# Tuning a minibinder against a nitrate reductase

The starting design is a 64-residue minibinder that lays three strands against its target, a protein from Bacilli annotated as a nitrate reductase.

Target sequence: MKQRNTTQNTKIICHNEYNPLKQVIVAPPKYMEIKDVINTTQRHYLEENIDTDIALEQHQQFVHTLETEGVEVIQFEARKALNEQVFTRDIGFTIGEELFIASLKKDLRKPEELVLKEWLNEQRIPYQDIKVAPIEGGDVIIDNNKIWVGVSDRTSLRAIHFLKETLPAYEIIPVRLRQDILHLDCTFNIISEDTAIIFRQGIDKEVYKKIKKTYQNLIEVTVEEQFTMGPNVLSIGNKKLISLPENKRLNDVLRQHGFQVLEVEFSEIIKSGGSFRCCSLPLVRE

Starting binder: MIITLDLSKFTEEFDMVKLKASNGDDVYAFYLQYIDEDGDNMALIEVYDEDDNLLASVYVDLDN

A model of the two together, with the target as the first chain:
Amino acid sequence: MKQRNTTQNTKIICHNEYNPLKQVIVAPPKYMEIKDVINTTQRHYLEENIDTDIALEQHQQFVHTLETEGVEVIQFEARKALNEQVFTRDIGFTIGEELFIASLKKDLRKPEELVLKEWLNEQRIPYQDIKVAPIEGGDVIIDNNKIWVGVSDRTSLRAIHFLKETLPAYEIIPVRLRQDILHLDCTFNIISEDTAIIFRQGIDKEVYKKIKKTYQNLIEVTVEEQFTMGPNVLSIGNKKLISLPENKRLNDVLRQHGFQVLEVEFSEIIKSGGSFRCCSLPLVRE
Amino acid sequence: MIITLDLSKFTEEFDMVKLKASNGDDVYAFYLQYIDEDGDNMALIEVYDEDDNLLASVYVDLDN
Repeated sequence: MKQRNTTQNTKIICHNEYNPLKQVIVAPPKYMEIKDVINTTQRHYLEENIDTDIALEQHQQFVHTLETEGVEVIQFEARKALNEQVFTRDIGFTIGEELFIASLKKDLRKPEELVLKEWLNEQRIPYQDIKVAPIEGGDVIIDNNKIWVGVSDRTSLRAIHFLKETLPAYEIIPVRLRQDILHLDCTFNIISEDTAIIFRQGIDKEVYKKIKKTYQNLIEVTVEEQFTMGPNVLSIGNKKLISLPENKRLNDVLRQHGFQVLEVEFSEIIKSGGSFRCCSLPLVRE
Repeated sequence: MIITLDLSKFTEEFDMVKLKASNGDDVYAFYLQYIDEDGDNMALIEVYDEDDNLLASVYVDLDN
């Protein structure tokens, strides 16, 4: 007789970025606006700020698309003081069966960590805090035994090394980004076991060589497609991707590689420097 | 300030050594890359303070 030991109310499991998405945390952009400029994209849109009603409508379409595809969507309650709360990717990350709370760099976002902890405690889901140095989930990209972690203004080498010490079974690969790049997921995304989307010019040359040896198919984006967050698609499994309709060339190339592309309007939300991956925190991919 | 590195502590990419600078501050030295270019086998080692400020960046030959 096989004996099972479990203490979790909810199974947490993500081995990579592309297995079928089963459960995800999002937050609606009810109080979304550019107040303090915290990235280069927001600086561009400061004079043409976000229309909250349109952002809410676009986010509802994103949630509807996820639910139609069979994804269980957990929506956090919007908090008035948390104008960046829509970017749930950043506040934590799931590696295998372990959930980590991020250490957010920007003070205005730090209370979002507490919102996640509060919810996890209510669900009796165990987690690890990372307190040694900043690390944001937008920099953390998981591919089975490999974890690619952006070295950015938001994620410290010391925090990445903490992951290496905590996860000795994984190969932790720091990825130095061009200084103007917010997070690794703005330049790099793994959408299947052999295919990735990449903005080559935003990544350290020596790490690009490693990426090229690892993934048989690299789909390169243009400078324009990087600005419109082309790499920041959300893989929901079975070669299905949620992507911006504005990235028409990229979407056509993705279809040519055998992916189904579900186009969702997200024009107001990308003004804050994030797209579909940035707006989703996976709990379960299996 | 003077930061003294024991290169024998760096055996694989992404090794980190915590050490004291001459002024008593804690600093963190990382072996970030091995660069193999036409007989120039060099390791990039960078040293940071507790606030993630870069203090030094050097290329060294770990085999010698």

Binder residues Phe14, Met16, Tyr28, Phe30, Leu32 and Tyr48 cover a target helix bearing Leu157, Arg158, Ile160 and His161. Around them, acidic binder side chains pair with the target's Lys164, Arg176 and Lys210. Throughout, residues numbered above 100 belong to the target and the rest to the binder.

All structures and binding effects here are computed and would need experiments to confirm them. Each mutant is built from, and compared with, the best design so far, called the reference.

## 1. Position 50

Would glutamine in place of Glu50 likely compromise the binder's hold on the target?

Result: Unlikely; the predicted hold stays about the same. This loop residue hydrogen-bonds to Arg158 through its backbone, which glutamine does equally well. The starting design remains the reference.

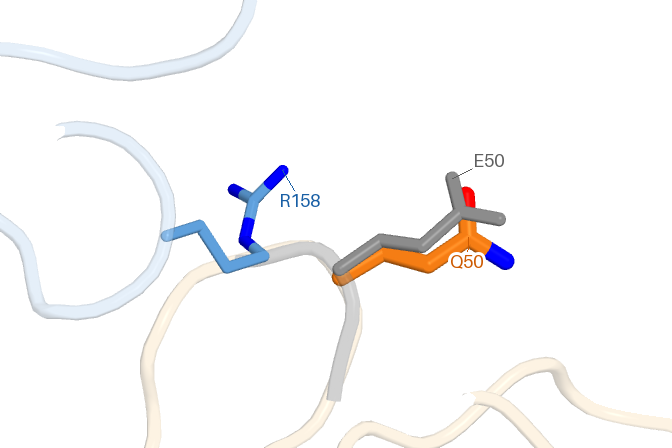
Glutamine in place of Glu50 near Arg158, with the old side chain gray, the new one orange and the target blue. In every panel, a dashed line is a polar contact in that particular model; the description keeps to bonds found in a majority of the models.

## 2. Position 30

Is tyrosine in place of Phe30 a gain-of-affinity substitution?

Result: Yes, predicted affinity improves greatly. On the second strand, tyrosine keeps phenylalanine's contacts with Leu157 and Arg158, reaches His161 and adds a hydrogen bond to Arg158. The binder shifts, bringing Leu32 against Val151 and Pro174 and Tyr34 against Arg176, while Tyr28 leaves Arg158. The benefit may come from this new seating as well as the hydroxyl itself. This mutant becomes the reference.

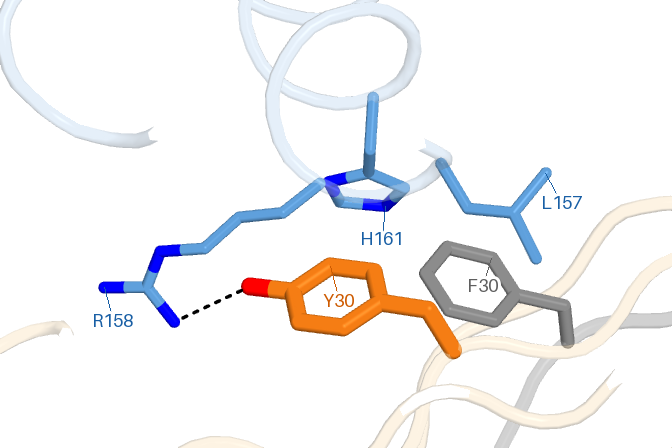
Tyrosine in place of Phe30, with Leu157, Arg158 and His161.

## 3. Positions 33 and 48

Briefly: what do leucine in place of Gln33 and tryptophan in place of Tyr48 do to binding?

Result: They improve it, by prediction. Position 33 has no stable target contact before or after. On the third strand, tryptophan lies against Ala133 and Arg158 as tyrosine did, perhaps covering them better, though neither substitution is tested alone. Phe14's backbone and Asp15 gain hydrogen bonds to Lys164 and His161 respectively, while Tyr30 loses its bond to Arg158. Both substitutions enter the reference.

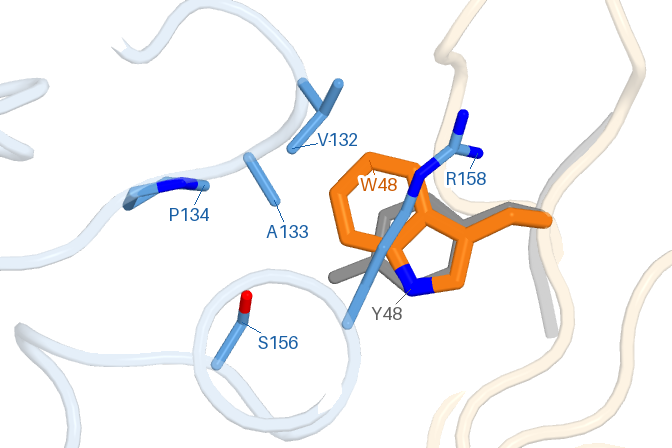
Tryptophan in place of Tyr48, with Ala133, Arg158 and neighboring target residues.

## 4. Positions 32 and 36

Would isoleucine in place of Leu32, with glutamine in place of Asp36, likely weaken the hold?

Result: Yes, the modelled hold is far weaker. Isoleucine keeps Leu157 but loses Pro174, and position 36 gives up a glancing contact with Arg176. The binder moves, pulling Tyr30 off Arg158 and His161. Isoleucine's earlier branching may fit poorly, but either substitution could be responsible. Both are dropped.

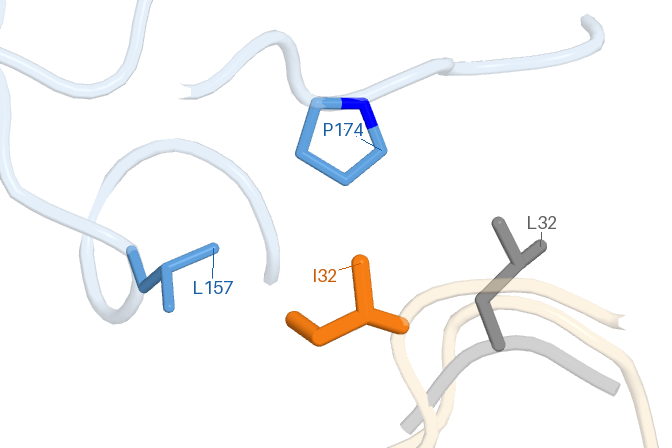
Isoleucine in place of Leu32 near Leu157 and Pro174, with the old binder overlaid on the new pose.

## 5. Position 16

Does tyrosine in place of Met16 raise affinity?

Result: No, predicted affinity is essentially unchanged. Both side chains rest on His161 from the first strand, so a ring seems to offer little over a flexible chain. Met16 stays.

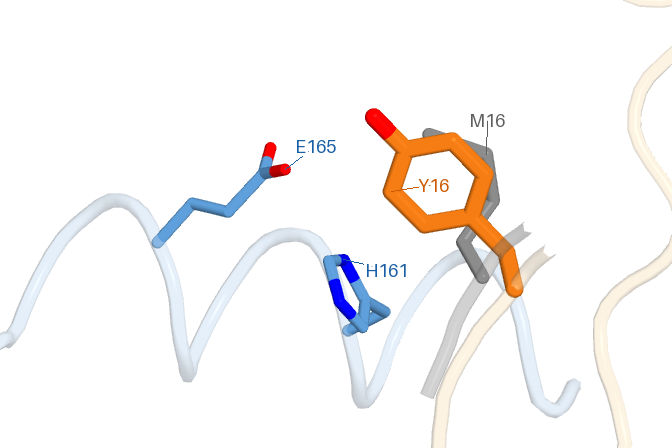
Tyrosine in place of Met16, with His161 and Glu165.

## 6. Positions 30 and 32

In short, how do glutamine in place of Tyr30 and methionine in place of Leu32 affect binding?

Result: They sharply impair predicted binding. Glutamine still reaches Leu157, Arg158 and His161, while methionine keeps Leu157 and trades Pro174 for Val151 and Arg176. These contacts alone do not explain the drop. Two flexible chains may cover the helix less snugly than a ring and a leucine. The reference stands.

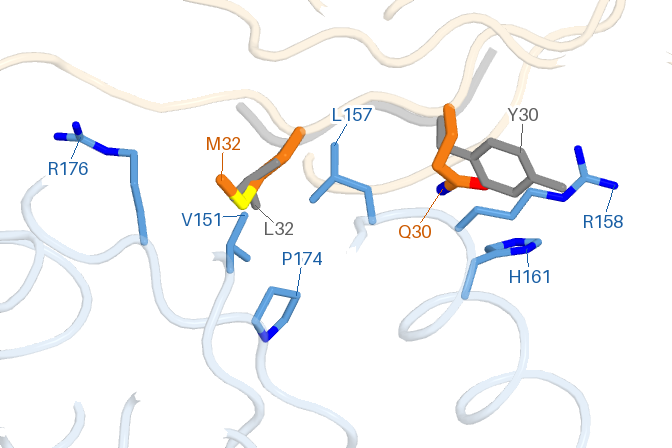
Glutamine in place of Tyr30 and methionine in place of Leu32, with Val151, Leu157, Arg158, His161, Pro174 and Arg176.

## 7. Positions 44 and 46

Would serine in place of Leu44, with phenylalanine in place of Glu46, likely loosen the hold?

Result: Yes, the hold is expected to loosen. On the third strand, the small serine only grazes Leu157, where leucine sat firmly. Phenylalanine touches Leu157 but loses glutamate's contact with Ser156 and its hydrogen bonds to the backbone of Leu157 and Arg158. A carboxylate suits the exposed backbone amides at a helix's start, and a phenyl ring cannot replace it. Either loss could matter, and neither substitution is kept.

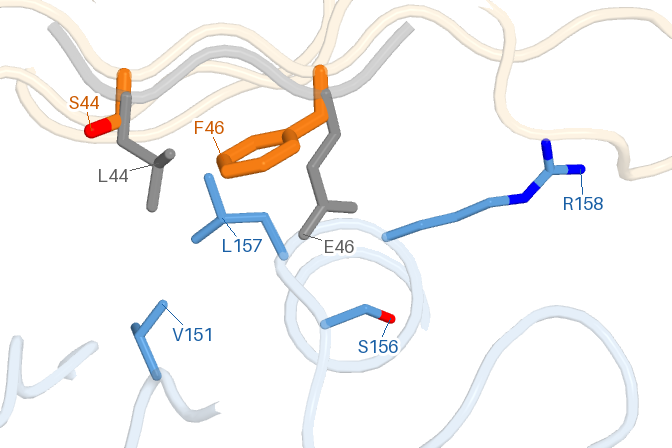
Serine in place of Leu44 and phenylalanine in place of Glu46, with Val151, Ser156, Leu157 and Arg158.

## 8. Positions 16 and 34

Are phenylalanine in place of Met16 and asparagine in place of Tyr34 a gain-of-affinity pair?

Result: No, computed affinity falls steeply. Phenylalanine still meets His161, but asparagine loses tyrosine's contact with Arg176. The binder shifts and Leu44 leaves Leu157, and new salt bridges do not compensate. Since position 16 tolerates tyrosine, the missing ring at 34 is the likelier cause, though unproven. The reference is unchanged.

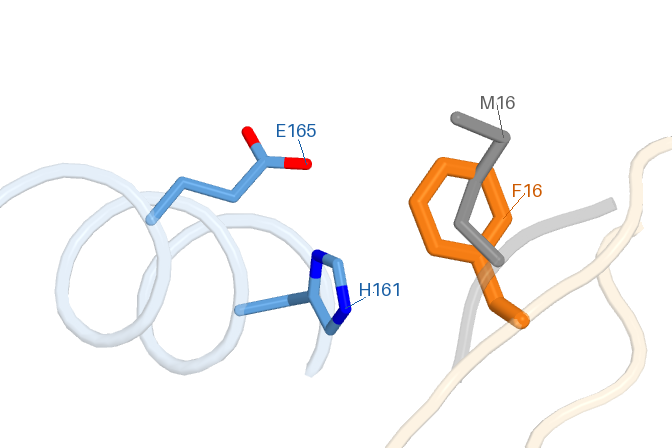
Phenylalanine in place of Met16, with His161 and Glu165.

## 9. Positions 30 and 37

Briefly: what follows from arginine in place of Tyr30 and aspartate in place of Glu37?

Result: Predicted binding is far poorer, and the mutant cannot be reliably placed on the target. In the reference, Tyr30 covers Leu157, Arg158 and His161, whereas the loop residue Glu37 only brushes Lys205. A positive charge beside Arg158 is a plausible problem, but no contacts confirm it. Both substitutions are discarded.

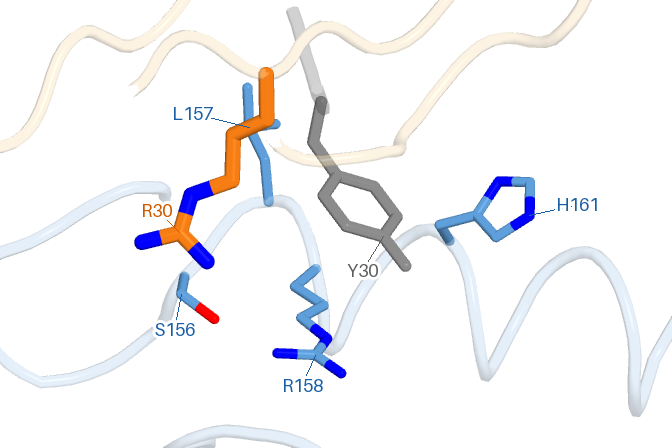
Arginine in place of Tyr30, with Ser156, Leu157, Arg158 and His161.

## 10. Position 15

Would histidine in place of Asp15 likely compromise the hold?

Result: Unlikely; the modelled hold hardly changes. Aspartate's hydrogen bond to His161 gives way to a faint contact, suggesting that this first-strand bond contributes little. Asp15 is retained.

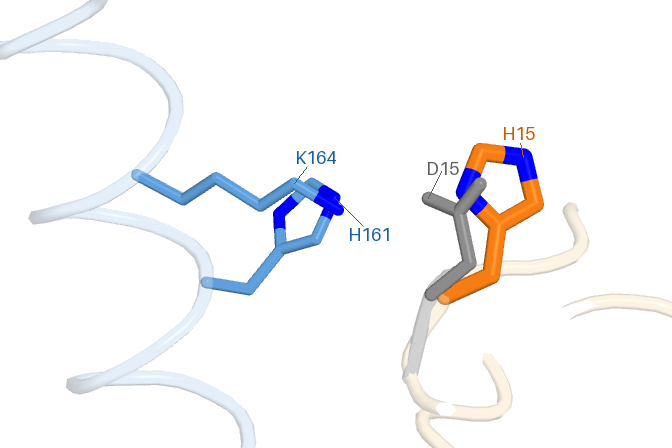
Histidine in place of Asp15, with His161 and Lys164.

## 11. Positions 34 and 44

Do tryptophan in place of Tyr34 and isoleucine in place of Leu44 increase affinity?

Result: No, expected affinity is about level. Tryptophan lies against Arg176 as tyrosine does, and isoleucine keeps Leu157 while also reaching Arg176. Preserving aromatic and aliphatic character, respectively, seems sufficient. The reference stays.

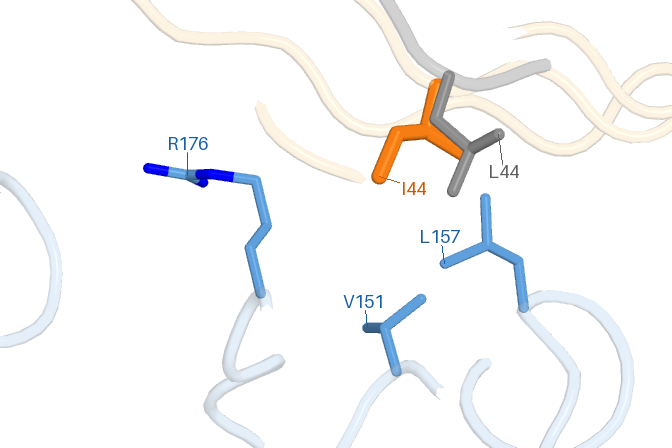
Isoleucine in place of Leu44, with Val151, Leu157 and Arg176.

## 12. Position 14

What does leucine in place of Phe14 do to binding?

Result: It has little predicted effect. Leucine loses the ring's packing against Leu157 and Lys164 but keeps Ile160, His161, Pro174 and the backbone hydrogen bond to Lys164. A smaller hydrophobic group apparently serves. Phe14 remains.

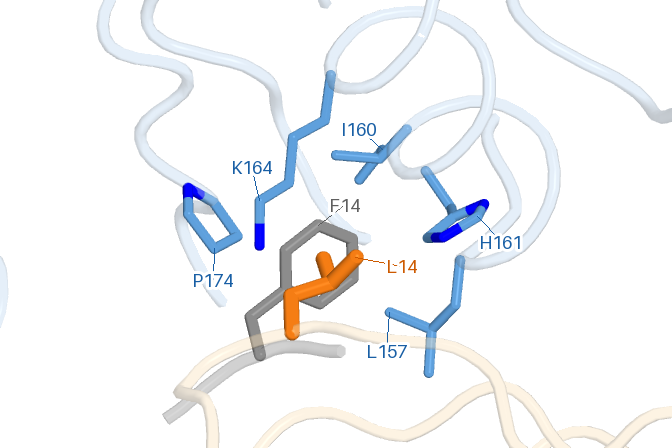
Leucine in place of Phe14, with Leu157, Ile160, His161, Lys164 and Pro174.

## 13. Positions 35 and 48

Would phenylalanine in place of Ile35, with arginine in place of Trp48, likely weaken the hold?

Result: Yes, the predicted hold weakens severely. Position 35 loses light contacts with Arg176, Asp204 and Glu206. Arginine abandons Ala133 and Arg158 and merely skims Ser156. The binder shifts, separating Leu32 from Leu157 and Tyr34 from Arg176. Repulsion from Arg158 may contribute, although the substitutions are not tested separately. Neither is carried forward.

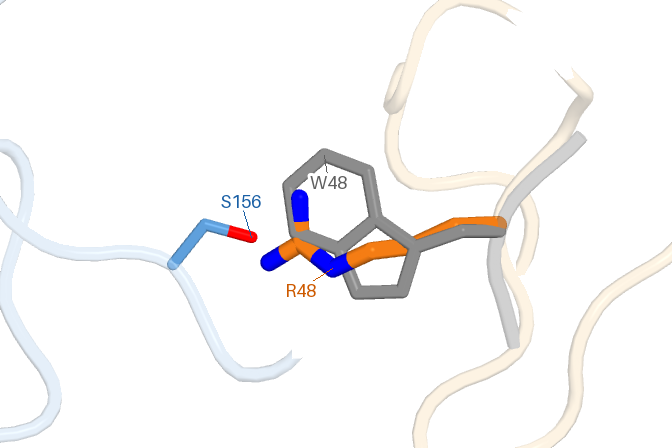
Arginine in place of Trp48 near Ser156, with the old binder overlaid on the new pose.

## 14. Position 49

Is serine in place of Asp49 a gain-of-affinity substitution?

Result: No, computed affinity is much the same. Either loop residue only grazes Arg158, so the negative charge appears dispensable. Asp49 stays.

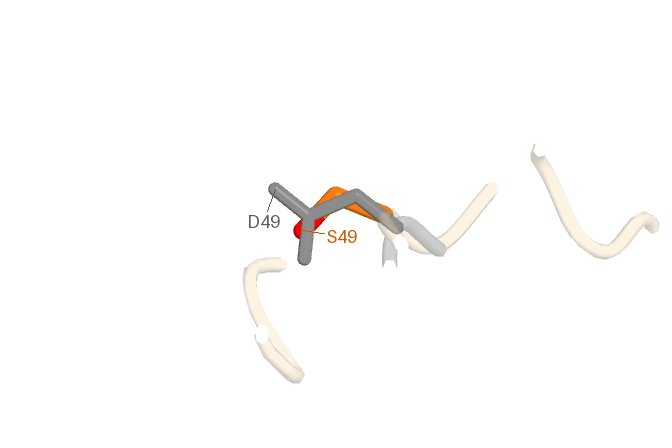
Serine in place of Asp49, with no target residue close enough to draw.

## What this target wants from a binder

The best design is mutant 3, carrying tyrosine in place of Phe30, leucine in place of Gln33 and tryptophan in place of Tyr48. It is predicted to bind far better than the starting design, with a confidently modelled interface.

Final binder: MIITLDLSKFTEEFDMVKLKASNGDDVYAYYLLYIDEDGDNMALIEVWDEDDNLLASVYVDLDN

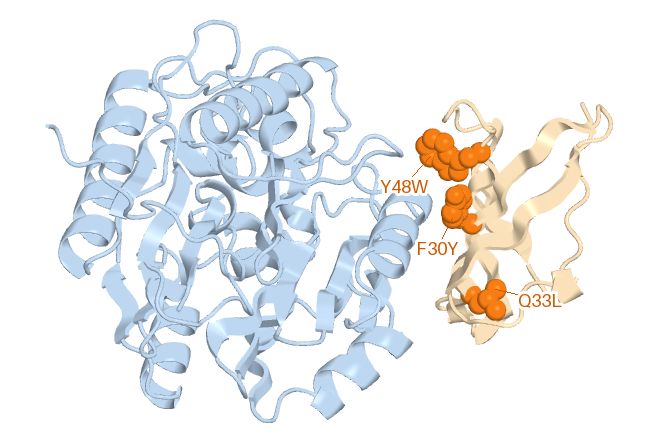
The final complex, with the target pale blue, the binder pale orange and the side chains changed from the start as orange spheres.

The predictions favor a hydrophobic surface around the target's Leu157, with aromatic rings against its arginines. The clearest preference is binder Tyr30, spanning Leu157, Arg158 and His161. Evidence from paired substitutions also supports leucine at 32 against Leu157 and Pro174, tyrosine or tryptophan at 34 against Arg176, leucine or isoleucine at 44, glutamate at 46 for the helix backbone, and tryptophan at 48 over Ala133 and Arg158.

Position 14 accepts phenylalanine or leucine, and position 16 methionine or tyrosine, while 15, 49 and 50 tolerate the polar alternatives tried. The same paired evidence argues against arginine near the target's Arg158, polar replacements for the rings at 30 and 34, and giving up the packing and hydrogen bonds at 44 and 46.